# Antibody Fv variants against a fibronectin type-III domain-containing protein

The target was a fibronectin type-III domain-containing protein from Chondrichthyes, possibly a single domain of it.

Target sequence: HCYLTRLLFLHPEPPDTPTNVQLSVTSSTSLTVTFEEPLCVNSAIVTRYKVEWSCHKDFTPLCGVIIMHNLSTLNCPITGLLTGKEYYIRVSAANMKGWGAPQASTPPFAAPSSE

Starting Fv, numbered sequentially along each chain: VH: EVKLHQSGAELVNPGASVKISCKAPGYIFTDDFIEWVKQRPGHGLEWIGEILPEYGLTNYNEKFKDKATFTADTSSNTAYMQLSSLTSDDSAVYYCAKEEFRYWGQGTTVTVSS VL: DIELTQSPSSMYASLGERVTITCKASQDINNGLNWFQQKPGKSPKTLIYHTDKLADGVPSRFSGSGSGQDYSLIISSLEFEDMGIYYCLQLFSLNKTFGGGTKLELK

The predicted pose of the binder on its target:
Amino acid sequence: HCYLTRLLFLHPEPPDTPTNVQLSVTSSTSLTVTFEEPLCVNSAIVTRYKVEWSCHKDFTPLCGVIIMHNLSTLNCPITGLLTGKEYYIRVSAANMKGWGAPQASTPPFAAPSSE
Amino acid sequence: EVKLHQSGAELVNPGASVKISCKAPGYIFTDDFIEWVKQRPGHGLEWIGEILPEYGLTNYNEKFKDKATFTADTSSNTAYMQLSSLTSDDSAVYYCAKEEFRYWGQGTTVTVSS
Amino acid sequence: DIELTQSPSSMYASLGERVTITCKASQDINNGLNWFQQKPGKSPKTLIYHTDKLADGVPSRFSGSGSGQDYSLIISSLEFEDMGIYYCLQLFSLNKTFGGGTKLELK
């Protein structure tokens, strides 16, 4: 919930973190992350989301990035992954001022598996 | 109107390399992938791959991974594609694009002489 | 790779006619489909992104629709400047692929 004082700023800031970031296994080589809009967009419209994944919990190095421009469905398949390998996922939102802080998924990692 | 500006036409010898540049406005350069596309007459459009300049992260179409190498220079807002070991099959117009292909460069014609 | 099959490969149409061009994907691409127009000697120009979103500066006579594997580009009333080649592109998978194109000619 945004306070009215943020709406009075003449200087927009990047958005808050996305909410309800959920991670599921969708095949032997894919995971899917779903999420919801940030609570506060900080005086500018969200224009895109970034989904980052890594084999490391500190996300260094990244294994991949997807930039989502379609905001009507906040569902992001991540394909081409190694079966059995654990991946950490986080999601960030951006507006005209840039990228906000990322939100890690729940569960914090998953490994693609058969079935 | 957002415009991507590519380097000029190239006439090159077989076996040589060529490096094509693509310059984007700074406010959009680092925030999304720059895409590379090949077009030969009668062969339509082929996706070569992409680079995310902020991270230097690259994704290549497997068909082109031994042919193309992507780099980016964030200080000049310029992405590059190097094509190596050129053959006549590499003669084409090459495009860069950005923002899920919403903005395109003007194209760079590469002609590999016989 | 996801194959895109455009139909027809070429067509003739009269000014003012409603034109429909289709793009069929080999699997569900979850509305991750863009449409482009390319005129001779020019780079492609984006018409429609994400199935049905009209790109900035594109006339409202252009529209897109579809879901799953089946997508369409519609020109409600053909104008002279609409001649050219139309391409679809899927961006659902990491390895992006283009349709084979549809050449639109007057008469």

All structures and binding effects described here were computed, and however plausible, none was measured.

## The CDR-H1 and CDR-H2 face

The starting Fv was the first template. The first variant carried three heavy-chain swaps: aspartate 32 to methionine, leucine 52 to tryptophan and glutamate 99 to glutamine. Asp32 had rested on target Ile67 and hydrogen-bonded to target His69, Leu52 had leaned on target Val65, and Glu99 had grazed that same histidine. The combination was predicted to be severely damaging, and no reliable complex emerged. Lost polar bonding or crowding by tryptophan could have been responsible.

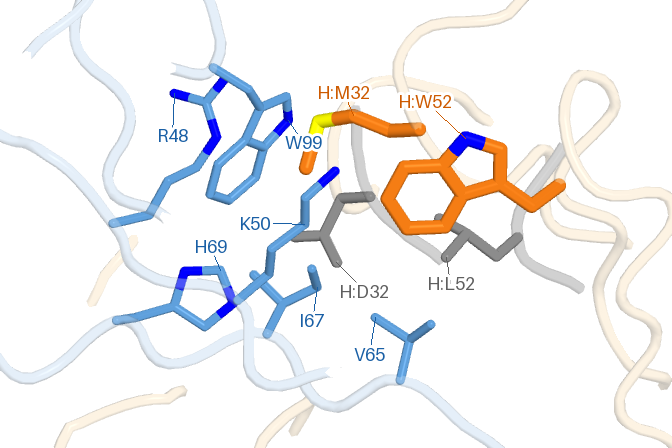
Heavy-chain leucine 52 to tryptophan and aspartate 32 to methionine near target Val65, Ile67 and His69, with old side chains gray, new ones orange and target residues blue. These views use one predicted model apiece and draw its polar contacts as dashes; the text counts only contacts that most of the models share.

Heavy-chain aspartate 32 to glutamate was next paired with heavy-chain phenylalanine 33 to leucine. Both old residues had touched target Ile67, with the aspartate also reaching target His69 and the ring covering target Val65. The modelled interaction got much weaker, leaving the binding geometry uncertain. Glutamate keeps the charge but reaches farther, which may have disturbed the hydrogen bond, although the leucine could also have contributed.

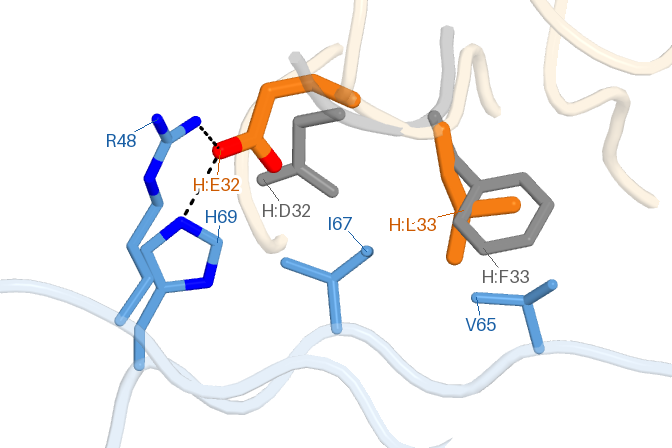
Heavy-chain aspartate 32 to glutamate and phenylalanine 33 to leucine, with target Val65, Ile67 and His69.

Another heavy-chain pair, aspartate 31 to glutamate and leucine 52 to tyrosine, altered a salt bridge to target Arg48 and the contact with target Val65. The predicted effect was strongly negative, with no dependable placement of the Fv. Both replacements were larger, so either might have overfilled its site.

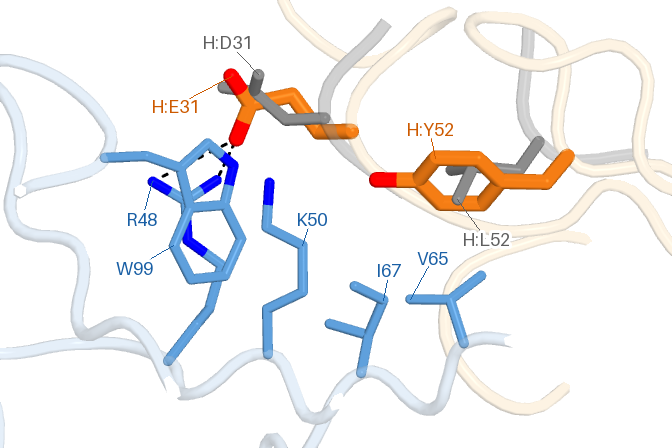
Heavy-chain aspartate 31 to glutamate and leucine 52 to tyrosine, with target Arg48, Lys50 and Val65.

Heavy-chain leucine 57 to alanine shortened a side chain that lay across Gly64 and Val65 of a target strand. This swap alone was predicted to impair binding greatly, and the Fv found no convincing position. Glycine leaves a strand's surface exposed, and alanine was probably too short to cover it as leucine had.

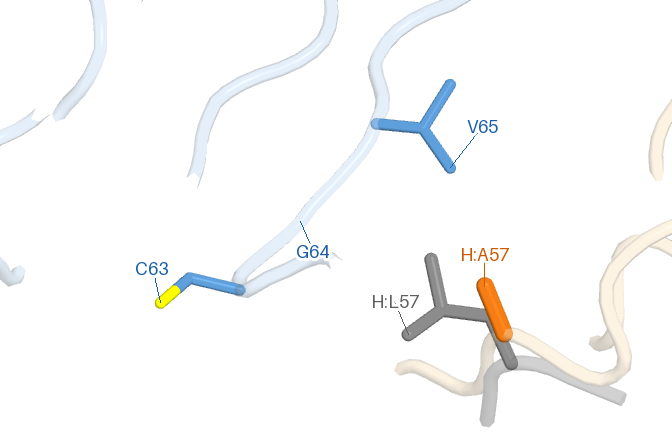
Heavy-chain leucine 57 to alanine beside target Cys63, Gly64 and Val65.

Heavy-chain aspartate 31 to glutamine replaced the acid paired with target Arg48 by a longer, neutral amide. The predicted effect was negative, and the complex could not be modelled with confidence. Glutamine can hydrogen-bond but cannot form a salt bridge, suggesting that the charge, the short reach or both mattered.

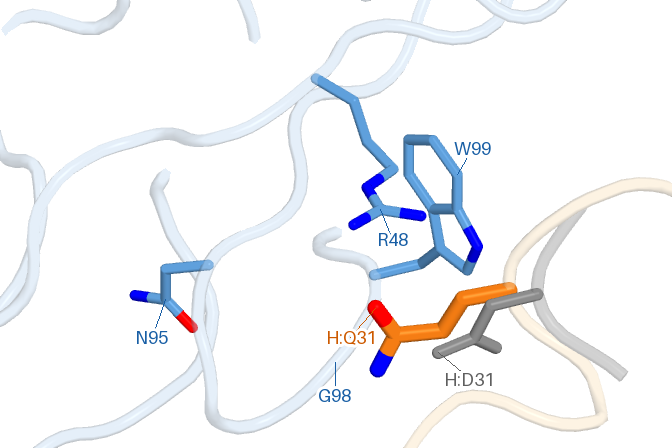
Heavy-chain aspartate 31 to glutamine near target Arg48 and Trp99.

Two subtler heavy-chain swaps followed: aspartate 31 to asparagine, opposite target Arg48, and leucine 57 to isoleucine, over target Gly64 and Val65. Together they were predicted to be highly damaging and gave no trustworthy structure. Size was nearly unchanged, so the lost charge or isoleucine's branching close to the backbone may have been to blame.

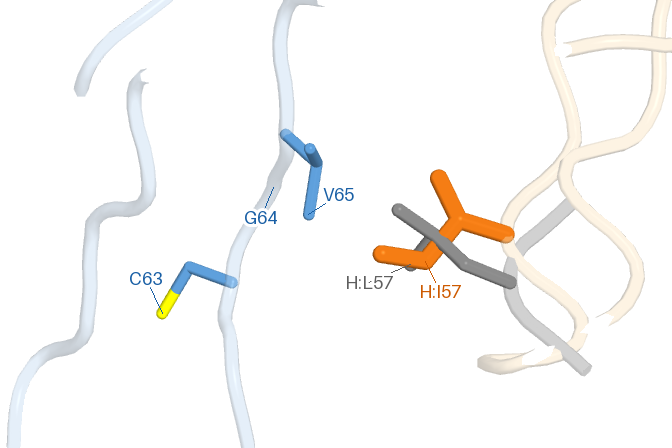
Heavy-chain leucine 57 to isoleucine beside target Gly64 and Val65.

Heavy-chain phenylalanine 33 to valine and leucine 52 to isoleucine reshaped the cover over the target's hydrophobic strand, where both old residues had touched Val65 and the ring had also reached Ile67. The pair was predicted to be tolerated, without displacing the template. Heavy-chain Val33 kept only target Ile67, and heavy-chain Ile52 still met target Val65. Heavy-chain Asp32 slipped off target Ile67, while light-chain Leu94 gained contact with target Ile66. Compact aliphatic residues apparently sufficed here.

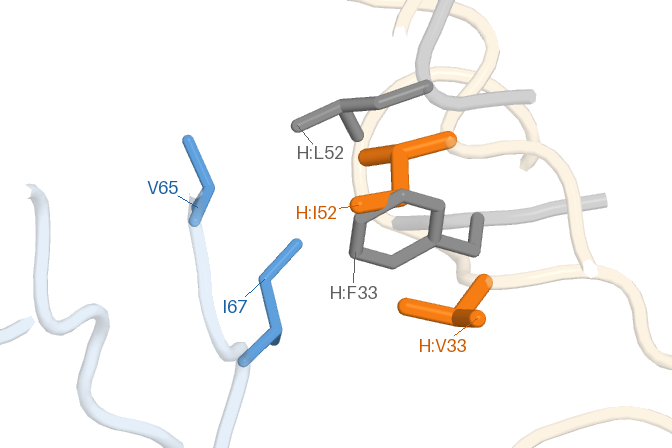
Heavy-chain leucine 52 to isoleucine and phenylalanine 33 to valine, with target Val65 and Ile67.

Heavy-chain aspartate 31 to phenylalanine and aspartate 32 to serine removed neighbouring acids, the first paired with target Arg48 and the second touching target Ile67 and His69. Binding was predicted to be badly impaired, and no clear arrangement was found. Neither replacement could supply a negative charge to this arginine- and histidine-bearing surface, a plausible cause.

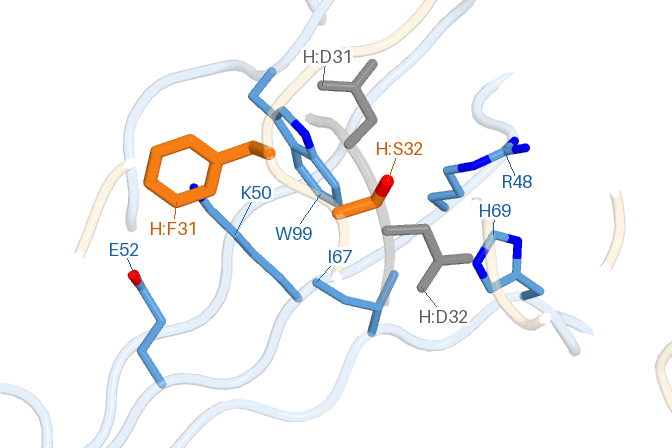
Heavy-chain aspartate 31 to phenylalanine and aspartate 32 to serine near target Arg48, Ile67, His69 and Trp99.

Heavy-chain aspartate 31 to threonine came with light-chain phenylalanine 92 to asparagine. The aspartate had bridged to target Arg48, whereas the phenylalanine had made no consistent contact. The modelled interaction became far weaker, and its geometry was unresolved. Losing the salt bridge would fit the earlier results, but a light-chain contribution could not be excluded.

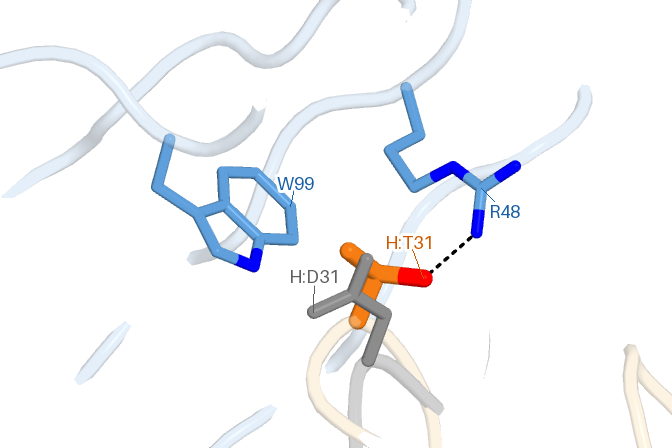
Heavy-chain aspartate 31 to threonine, with target Arg48 and Trp99.

Heavy-chain aspartate 31 to serine and leucine 57 to phenylalanine again changed the partners of target Arg48 and of target Gly64 and Val65. The predicted effect was sharply negative, with no credible docking. Serine lacked the charge, and a rigid ring may have fitted the strand poorly; the two effects could not be separated.

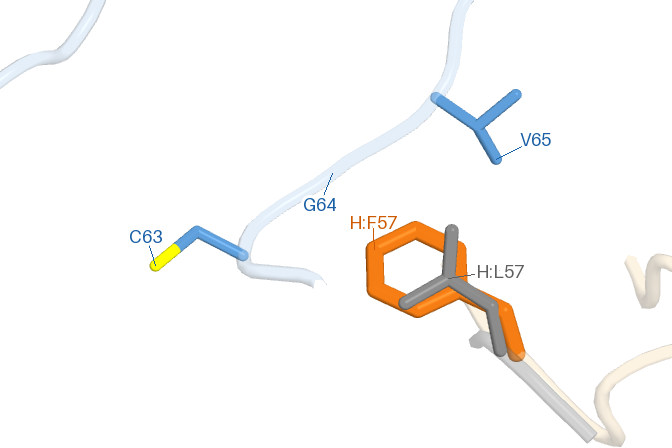
Heavy-chain leucine 57 to phenylalanine beside target Cys63, Gly64 and Val65.

## Around the target's Leu62 and His69 loops

Light-chain histidine 50 to phenylalanine changed a CDR-L2 ring that sat against target His69 and Asn70. The swap was predicted to be neutral, so the template stayed. The new ring touched only the asparagine, suggesting that the contact with target His69 added little.

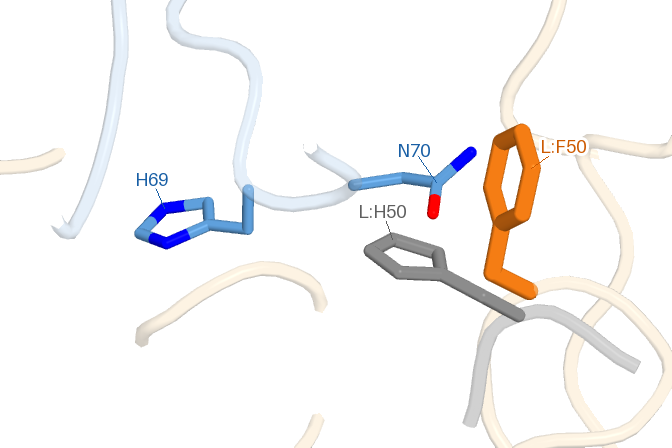
Light-chain histidine 50 to phenylalanine, with target His69 and Asn70.

Heavy-chain tyrosine 55 to isoleucine was combined with heavy-chain arginine 102 to lysine. The tyrosine had hydrogen-bonded to target Lys50 and Glu52 and rested on target Leu62, while the arginine had only brushed target His69. This variant was predicted to be advantageous and became the template. Heavy-chain Ile55 merely skimmed target Leu62 and Val65, and heavy-chain Lys102 had no lasting contact. The contacts did not explain the gain, though the tyrosine's hydrogen bonds were evidently dispensable.

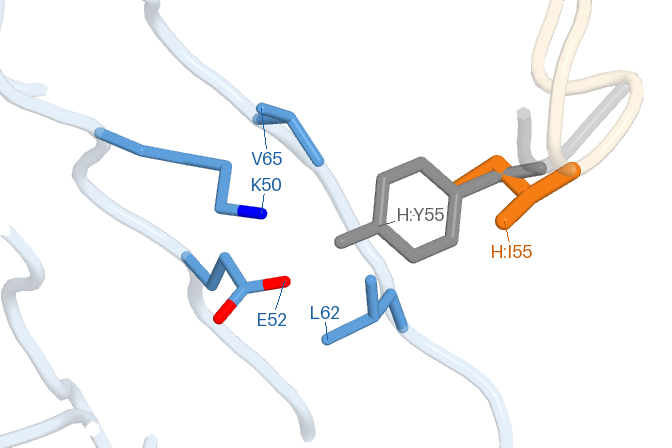
Heavy-chain tyrosine 55 to isoleucine among target Lys50, Glu52, Leu62 and Val65.

On this template, heavy-chain phenylalanine 33 to leucine was joined by light-chain asparagine 30 to aspartate. The ring had covered target Val65 and Ile67, and the asparagine had lightly touched target Asn75. The modelled interaction weakened greatly, and no reliable complex formed. Reduced hydrophobic cover or the added charge may have been costly in this setting, but neither was tested alone.

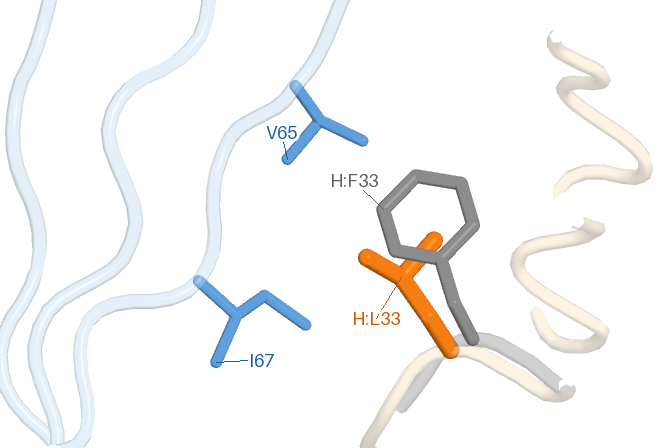
Heavy-chain phenylalanine 33 to leucine, with target Val65 and Ile67.

The next variant combined heavy-chain aspartate 32 to leucine, light-chain histidine 50 to threonine and light-chain phenylalanine 92 to tyrosine. On the target, the old residues had touched Ile67 and His69, His69 and Asn70, and Pro77, respectively. The set was predicted to impair binding, and the Fv docked differently. Heavy-chain Leu32 just reached target Met96, and light-chain Thr50 hydrogen-bonded to target Arg48. Light-chain Tyr92 lay on target Ile66 and made a backbone-to-backbone hydrogen bond with target Ile67. These new contacts apparently did not compensate for the original arrangement.

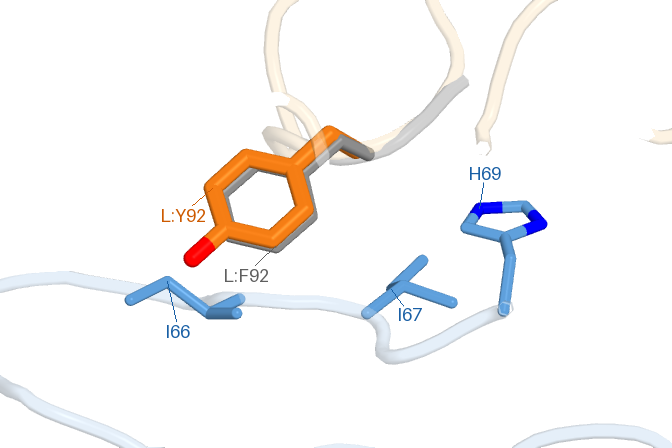
Light-chain phenylalanine 92 to tyrosine near target Ile66, Ile67 and His69, with the old binder superimposed on the new pose.

## The light-chain face and the heavy-chain rim

Heavy-chain phenylalanine 33 to leucine was then combined with light-chain glycine 32 to tyrosine and light-chain leucine 94 to arginine. The phenylalanine had covered target Val65 and Ile67, the glycine had no regular partner, and the leucine had grazed target Trp53, Ile66 and Thr79. The predicted effect was positive, and all three swaps entered the template.

Light-chain Tyr32 rested on target Pro77 and hydrogen-bonded to the backbone of target Asn75. Light-chain Arg94 lay against target Trp53 and Thr79, bonding to the threonine through its own backbone. Heavy-chain Leu33 only brushed the phenylalanine's former partners. Elsewhere, heavy-chain Leu57 reached target Leu62, and light-chain His50 traded its contact with target His69 for a hydrogen bond to target Asn70. Aromatic rings pack well on proline, as arginine does on tryptophan, so the broader light-chain footprint probably outweighed the thinner heavy-chain cover, although no swap was isolated.

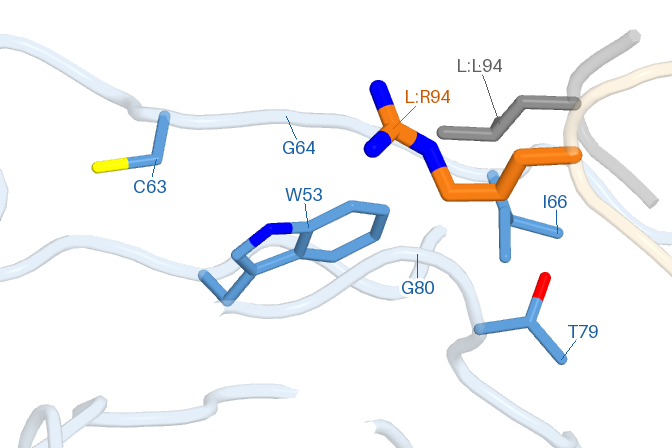
Light-chain leucine 94 to arginine, with target Trp53, Ile66 and Thr79.

Heavy-chain phenylalanine 101 to isoleucine altered a CDR-H3 residue with no persistent target contact. It was predicted to improve binding and was carried forward. The isoleucine made no steady contact either, and neighbouring heavy-chain Glu100 stopped packing against target His69. The contacts offered no explanation; an indirect effect on loop shape was possible.

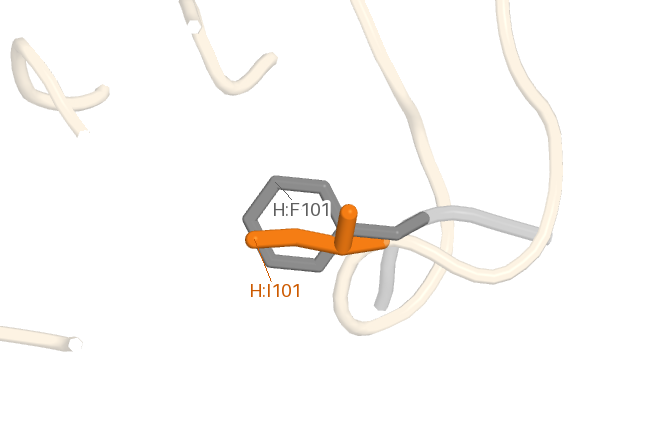
Heavy-chain phenylalanine 101 to isoleucine, with no target residue close enough to draw.

Heavy-chain isoleucine 28 to glycine was paired with light-chain asparagine 30 to aspartate. The isoleucine had no stable partner, and the asparagine had just reached target Asn75. The modelled interaction got stronger, making this the new template. Heavy-chain Gly28 grazed target Arg48, light-chain Asp30 had no steady contact, and the backbone of heavy-chain Asp31 gained a hydrogen bond to that arginine. Glycine may have let CDR-H1 settle closer, though the credit could not be assigned. Like heavy-chain Leu33, light-chain Asp30 had now appeared in both a weaker and a stronger variant, so its context seemed to matter.

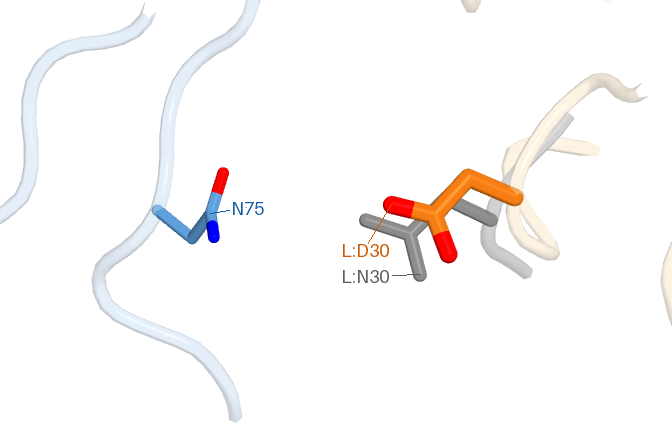
Light-chain asparagine 30 to aspartate beside target Asn75.

Heavy-chain glycine 28 to aspartate put an acid at a position that lightly touched target Arg48. The swap was predicted to be tolerated but brought no gain, and glycine was kept. The aspartate found no consistent partner, while heavy-chain Asp31 lost its backbone hydrogen bond to target Arg48 and a hydrogen bond to target Trp99. Those bonds therefore seemed not to be decisive.

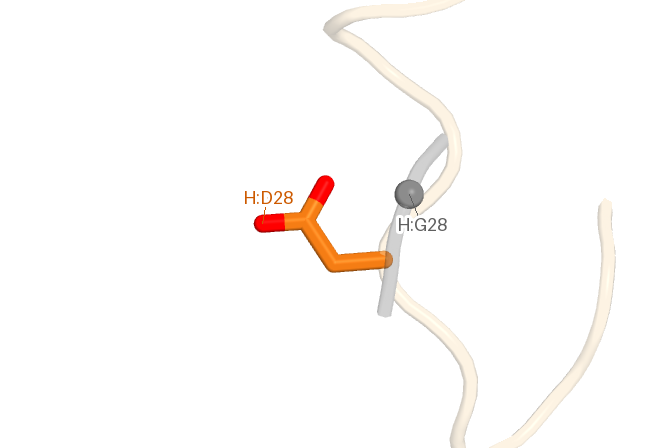
Heavy-chain glycine 28 to aspartate, with the old binder superimposed on the new pose and no target residue close enough to draw.

## The whole interface

The best design was the template carrying heavy-chain Gly28, Leu33, Ile55, Ile101 and Lys102 with light-chain Asp30, Tyr32 and Arg94. It was predicted to bind far better than the starting Fv, with a confidently modelled interface.

Final sequence: VH: EVKLHQSGAELVNPGASVKISCKAPGYGFTDDLIEWVKQRPGHGLEWIGEILPEIGLTNYNEKFKDKATFTADTSSNTAYMQLSSLTSDDSAVYYCAKEEIKYWGQGTTVTVSS VL: DIELTQSPSSMYASLGERVTITCKASQDIDNYLNWFQQKPGKSPKTLIYHTDKLADGVPSRFSGSGSGQDYSLIISSLEFEDMGIYYCLQLFSRNKTFGGGTKLELK

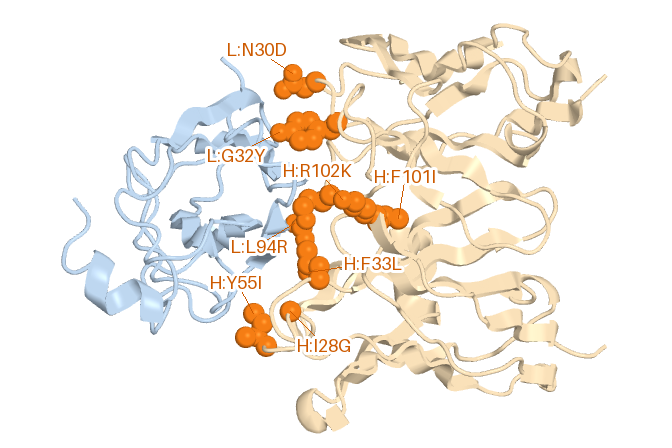
The final complex, with the target pale blue, the binder pale orange and side chains that differ from the start as orange spheres.

The predictions favored short acids at heavy-chain positions 31 and 32. In the final model both formed salt bridges with target Arg48, while the first also engaged target Trp99 and the second target Ile67 and His69. Heavy-chain Glu54 paired with target Lys50, and heavy-chain Glu99 and Glu100 met target His69, though these glutamates were never changed alone.

The target's hydrophobic stretch was best served by moderately sized nonpolar heavy-chain residues: Leu57 over target Leu62, Gly64 and Val65, leucine or isoleucine at 52 against target Val65, and a context-dependent choice at 33 against target Ile67. On the light chain, the models favored Tyr32 and Phe92 around target Pro77, the long Arg94 across target Trp53 and Thr79, and a ring at 50 against target Asn70.

The clearest things to avoid were replacing heavy-chain Asp31 with a neutral residue and shortening heavy-chain Leu57, each predicted to be damaging in a single swap. Replacing heavy-chain Asp32 or putting a large aromatic at heavy-chain position 52 also looked unfavorable, although that evidence came only from combinations.